Biochemist: The target is a lipocalin/cytosolic fatty-acid binding domain-containing protein from Papilionoidea, with this sequence: MAYFGKVFTLEKNENFEGFINSLGLPKEKVDSYVKSKSSQKIEKDGDGYIITSTTSLGVTEMKFKPGVEFDQQLVPEIVTKNVITVDGDKFTQVQKAGGKTITYVREFSPDNLVVTITSDFWDGVAKRIYV

The starting minibinder is: MSEKAKEFLKEVAEAKETGEFKEGPPRMVAFKRGDRIIFIEVMYDEDEGDYWLFLARFKKGEVPFNYDDEKRIEAEDLLDEVEEALEDALKELQ

Predicted starting complex, target first:
Amino acid sequence: MAYFGKVFTLEKNENFEGFINSLGLPKEKVDSYVKSKSSQKIEKDGDGYIITSTTSLGVTEMKFKPGVEFDQQLVPEIVTKNVITVDGDKFTQVQKAGGKTITYVREFSPDNLVVTITSDFWDGVAKRIYV
Amino acid sequence: MSEKAKEFLKEVAEAKETGEFKEGPPRMVAFKRGDRIIFIEVMYDEDEGDYWLFLARFKKGEVPFNYDDEKRIEAEDLLDEVEEALEDALKELQ
Repeated sequence: MAYFGKVFTLEKNENFEGFINSLGLPKEKVDSYVKSKSSQKIEKDGDGYIITSTTSLGVTEMKFKPGVEFDQQLVPEIVTKNVITVDGDKFTQVQKAGGKTITYVREFSPDNLVVTITSDFWDGVAKRIYV
Repeated sequence: MSEKAKEFLKEVAEAKETGEFKEGPPRMVAFKRGDRIIFIEVMYDEDEGDYWLFLARFKKGEVPFNYDDEKRIEAEDLLDEVEEALEDALKELQ
């Protein structure tokens, strides 16, 4: 796959502020998230994958096997349950915490990464486009 | 004050002194007793040159989407305000 190991850098948000506002965070936190720089990379790891995300808040890794639930600690004492399924170049992450669900659909190509965000608590659709 | 709270206060002090807040993440800590959790976050506001303190109370297994308390703190007051918040949080959990 031509995109493994490639660093994709955020170029454009579509309705991302709408999604972040739906979280109910203070205005200052919303502004911080919306303005944040972001990059992502995906690598093969045996029969699984590693997605590495880099933002102004730091570097995080998600090591996973398709269809196998894993934990991700977002901040102290707040842990989400995640499953990522793979269909060709499309990686669908279902993230659950506190009875709520966020879905991230990552579509990789040699030239870009498009992340589509939906949830069960917000009627909109957000996109983040990386090059 | 607990060892965790003392370590957090030291972390905030060092980040302020070294300037790491300007280019690094917010500093975060949580305390729990049973299923009760108090989460505290200190964030630098680069536009104003001061800080925010955020606090959330929740139960194990919940995810707070908003904060219970929010306070803007001038730089010279940061350590005193954070220490007070830590002491209040620990007292509340007792």

Structural biologist: All structures and outcomes here are computed predictions, and none comes from measurement.

Biochemist: The first candidate is P25L+K59E. What do those binder residues touch?

Structural biologist: P25, in a loop, rests against target L57, while K59 has no regular partner. The candidate comes out level in the prediction. L25 only grazes target S56, L57 and G58, so the longer side chain apparently finds little to grip.

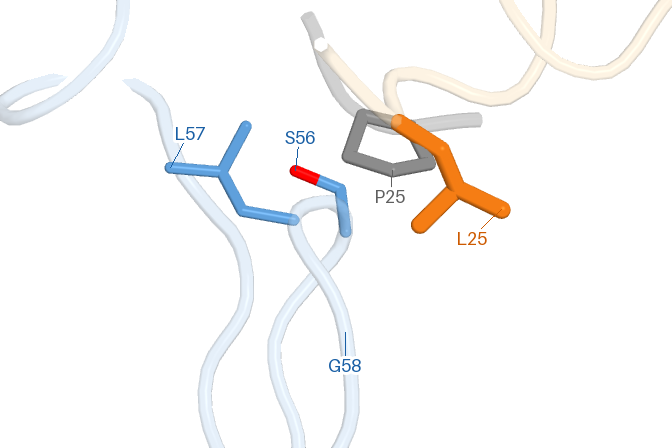
P25L beside target S56, L57 and G58, with the old side chain gray, the new one orange and target residues blue. Throughout, dashed lines are the polar contacts of just the one model drawn; the text goes by what most predictions agree on, which may be fewer bonds.

Biochemist: What about F39Q+F65V?

Structural biologist: F39, on the second strand, meets target V75, and F65, in a loop, lies against target L23 and K100. The pair is predicted to impair binding, and the binder cannot be placed reliably. Losing aromatic surface probably hurts, though either mutation could be responsible.

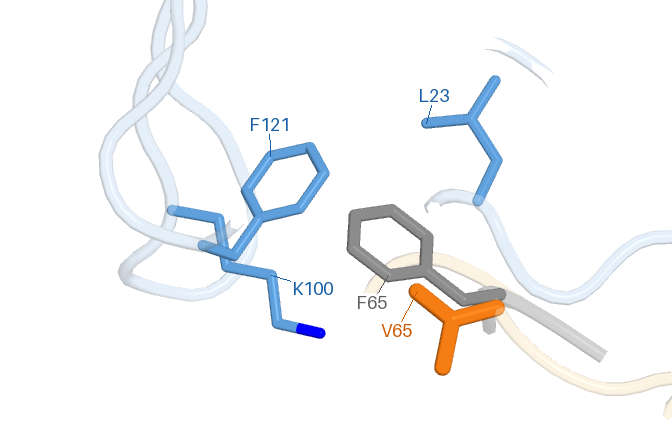
F65V with target L23, K100 and F121.

Biochemist: And F39L+F54V+E62F+E70F?

Structural biologist: Besides F39 on target V75, F54 covers target P26 and K29, E62 brushes target G98, and E70 touches target P26 near the like-charged E28. This candidate is disfavored by the calculation, with no dependable binding geometry. Shrinking two interface phenylalanines may cost more than the new rings return.

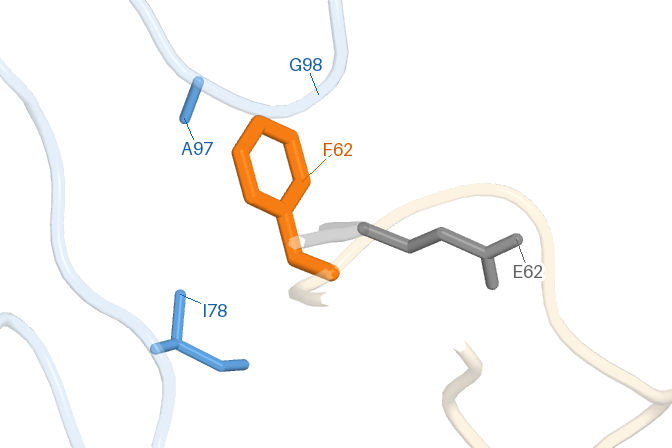
E62F laid onto the parent's pose, with target I78, A97 and G98.

Biochemist: What does K59E do alone?

Structural biologist: K59 sits on the third strand with no lasting target contact. Reversing its charge leaves predicted binding about the same. E59 has no partner either, which likely explains the tolerance, although some contacts shift elsewhere.

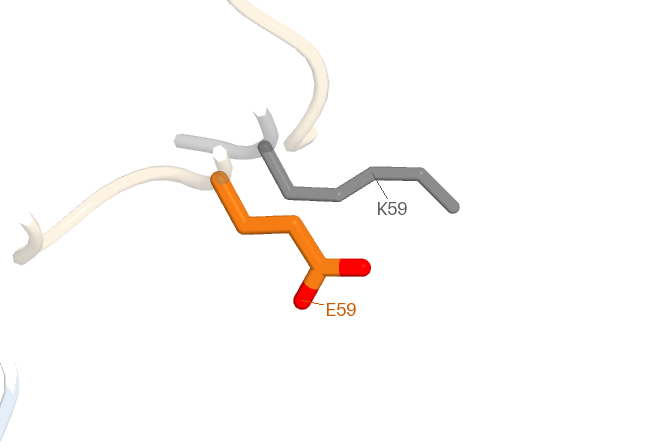
K59E, with no target residue close enough to draw.

Biochemist: How about E11K+R27K+M28A+E70H?

Structural biologist: E11 and R27 do not engage the target. M28, on the first strand, lies against target V75 and P76, and E70 against target P26. The set comes out behind in the prediction. A28 scarcely reaches target V75, H70 only skims target E28, and binder K32 loses its salt bridge to target E77. Lost nonpolar contact is a plausible cause, but no mutation is isolated.

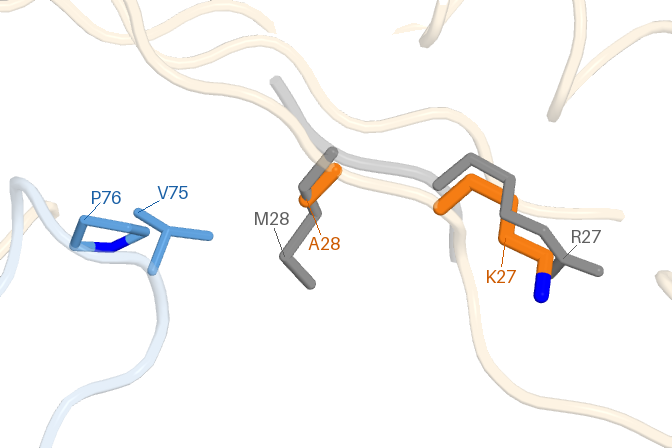
M28A and R27K with target V75 and P76.

Biochemist: And D50A?

Structural biologist: D50, on the third strand, has no consistent target contact. The calculation is essentially indifferent. A50 makes none either, so the charge seems dispensable there.

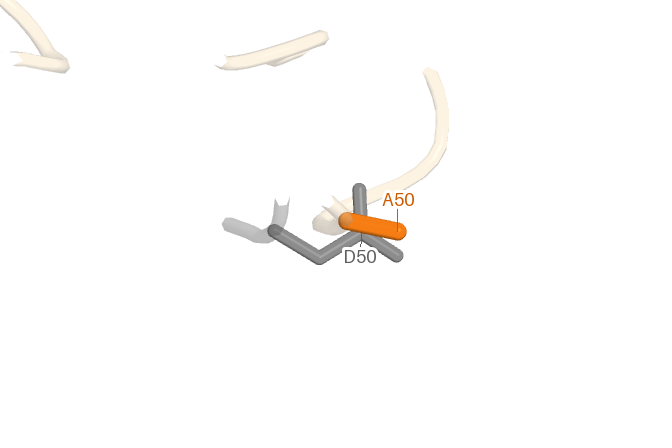
D50A, with no target residue within drawing range.

Biochemist: What happens with G24Y+V63F?

Structural biologist: Both sit in loops, G24 just reaching target S56 and V63 touching target I78 and A97. The candidate ties with the parent in the prediction. Y24 leans on target S56, while F63 leaves target I78 and spreads across T80, Q95, K96, A97, K100 and I102. Broader contact does not guarantee a gain.

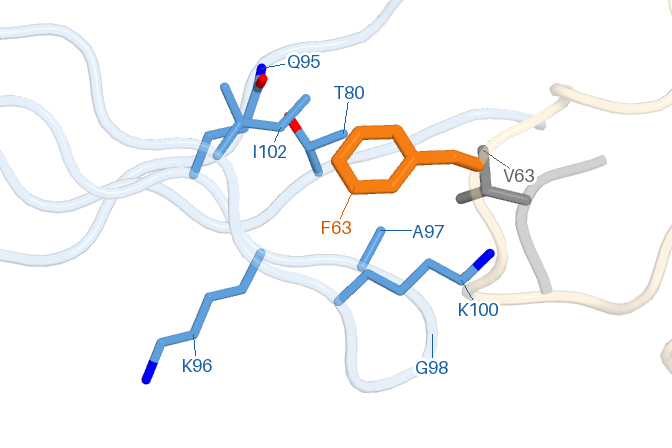
V63F with target T80, Q95, K96, A97, G98, K100 and I102.

Biochemist: And K32Y+P64L?

Structural biologist: K32, on the first strand, forms a salt bridge with target E77, and the loop residue P64 touches target I78. Together the mutations are predicted to impair binding severely, and the placement becomes uncertain. Tyrosine cannot supply the positive charge, and leucine may loosen a loop that proline stiffens. Either could matter.

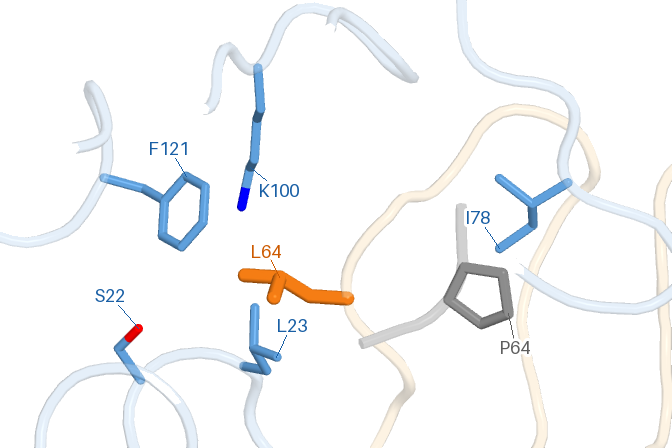
P64L with target S22, L23, I78, K100 and F121.

Biochemist: What about M28W?

Structural biologist: M28 is the methionine against target V75 and P76. Tryptophan is strongly disfavored by the calculation, and no trustworthy complex emerges. The rigid indole is probably too bulky for a space that a flexible chain fits.

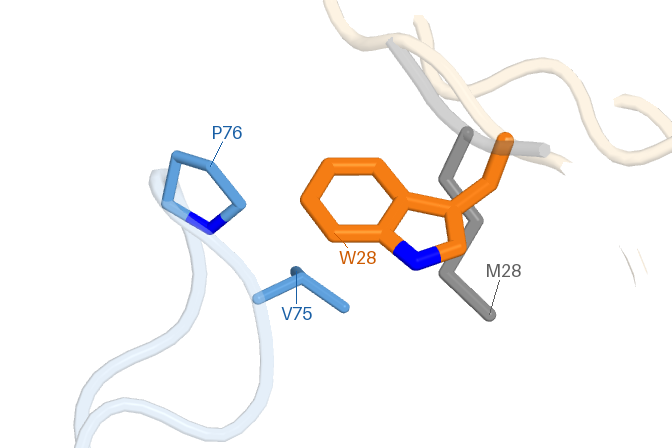
M28W with target V75 and P76.

Biochemist: And D47E?

Structural biologist: D47, in a loop, makes glancing contact with target K35. Predicted binding hardly changes. E47 keeps the charge but holds no stable contact, suggesting that this encounter contributes little.

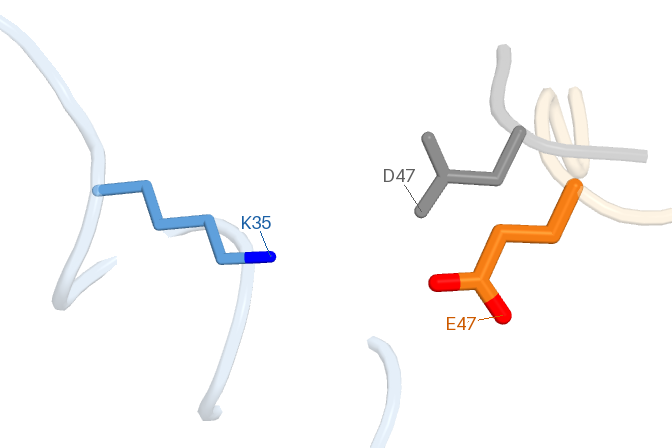
D47E near target K35.

Biochemist: What does F54E do?

Structural biologist: F54, on the third strand, lies across target P26 and K29. The mutation comes out far behind in the prediction, with no reliable pose. Glutamate could in principle pair with the lysine, but the site seems to need a nonpolar face against the proline ring and the lysine's hydrocarbon stem.

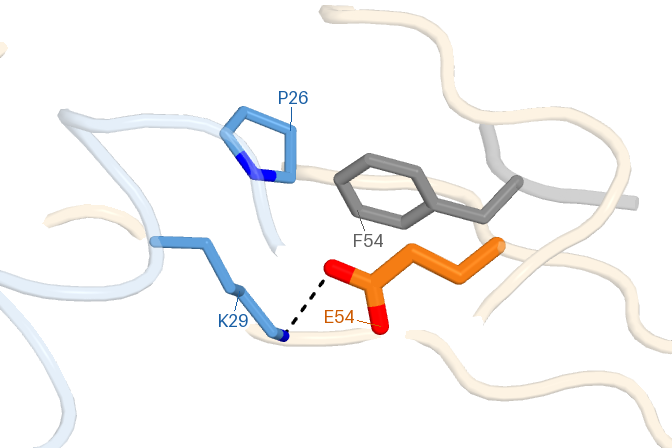
F54E with target P26 and K29.

Biochemist: How does P25L+P26T+K59E+E83K fare?

Structural biologist: Binder P25 and P26 both touch target L57, while K59 and the helical E83 have no steady partners. This candidate is predicted to improve binding and becomes the parent. L25 rests on target S56, and T26 makes a backbone-to-backbone hydrogen bond with it. Since P25L+K59E was neutral and K83 makes no lasting contact, P26T is the likeliest contributor, though it is not isolated. Replacing proline provides a backbone NH and more freedom.

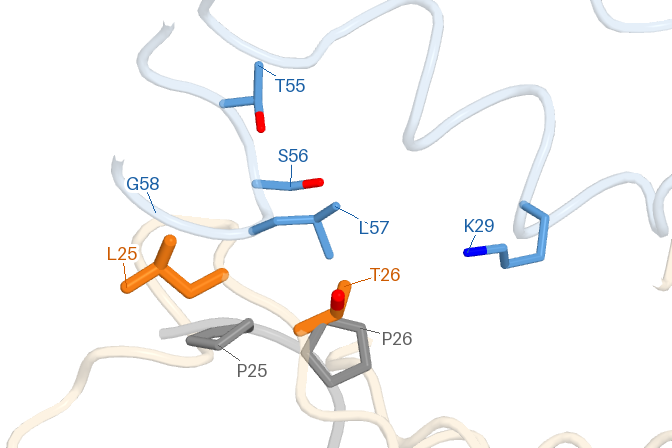
P25L and P26T with target K29, T55, S56, L57 and G58.

Biochemist: On that parent, what about F58L?

Structural biologist: F58, on the third strand, contacts target I78. Leucine is strongly favored by the calculation and is carried forward. It still touches target I78, while binder P64 gains target L74 and binder M28 loses target V75. The smaller side chain may let the surfaces settle together, but these modest shifts do not fully explain so large a gain.

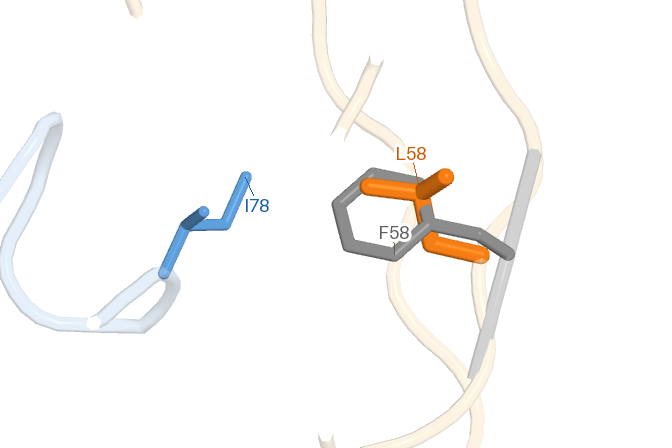
F58L against target I78.

Biochemist: And D47T?

Structural biologist: D47 still only brushes target K35. The candidate is neither ahead nor behind in the prediction. T47 has no persistent contact, and as with glutamate, the position seems to matter little.

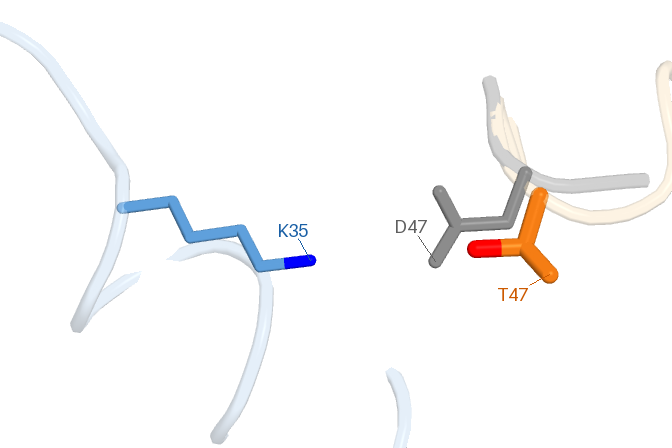
D47T near target K35.

Biochemist: What about L25W+T26S+F39V+F54L?

Structural biologist: L25 and T26 engage target S56. F39 now spans target L74, V75 and I78, and F54 covers target P26 and K29. The combination falls far behind in the prediction. W25 reaches target T54, S56 and G58, and S26 adds a hydrogen bond to S56. However, V39 retains only target I78, L54 retains only target K29, and binder E41 loses its salt bridge to that lysine. Losses across the sheet probably outweigh gains at its edge.

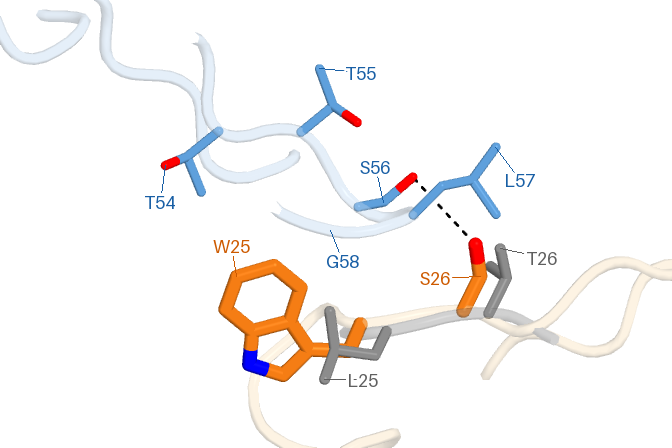
L25W and T26S with target T54, T55, S56, L57 and G58.

Biochemist: And G24K+E70I?

Structural biologist: G24 is in marginal contact with target S56. E70, on the fourth strand, touches target P26 close to the acidic E28. The pair comes out ahead in the prediction and is kept. K24 lies against target G58, and the backbone hydrogen bond to target S56 passes from binder T26 to L25. I70 keeps the proline contact without the like charge. Relieving that repulsion may help, but phenylalanine and histidine also removed the charge in disfavored combinations, so the credit remains shared.

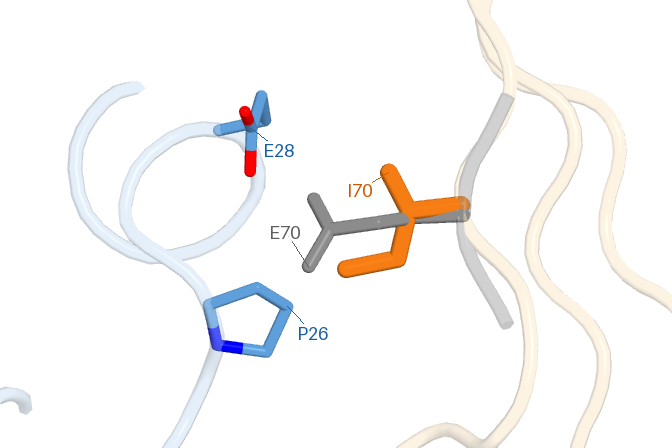
E70I with target P26 and E28.

Biochemist: Which design is best overall?

Structural biologist: That one, carrying G24K+P25L+P26T+F58L+K59E+E70I+E83K. It comes out far ahead of the start in the prediction, with a confidently modelled interface. Its sequence is: MSEKAKEFLKEVAEAKETGEFKEKLTRMVAFKRGDRIIFIEVMYDEDEGDYWLFLARLEKGEVPFNYDDIKRIEAEDLLDEVKEALEDALKELQ

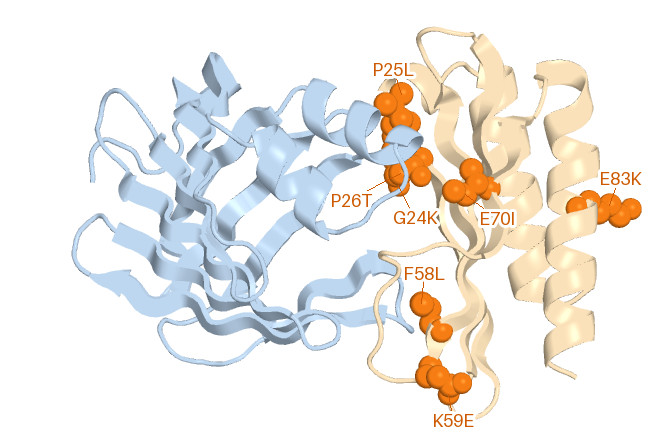
The final complex, with the target pale blue, the binder pale orange and side chains that differ from the start as orange spheres.

Biochemist: So what does this target want from a binder?

Structural biologist: The predictions favor well-fitted nonpolar side chains on two patches. Target L74, V75 and I78 are covered by binder M28, I37, F39, L58 and P64, with leucine much preferred to phenylalanine at 58. Target P26, E28 and K29 are covered by binder M43, W52, F54, Y67 and I70. Binder F65 adds a ring against target L23 and K100.

Around these patches, the best model pairs binder K4 with target E77 and binder E41 with target K29. It also has a proline-free segment at binder 25 and 26, hydrogen bonding through its backbone to target S56. Binder positions 47, 50 and 59 tolerate the substitutions tried.

The clearest things to avoid are tryptophan at binder 28 and glutamate at 54. On evidence from combined mutations only, the predictions also favor keeping F39, F65, K32 and P64, and leaving an acid out of position 70.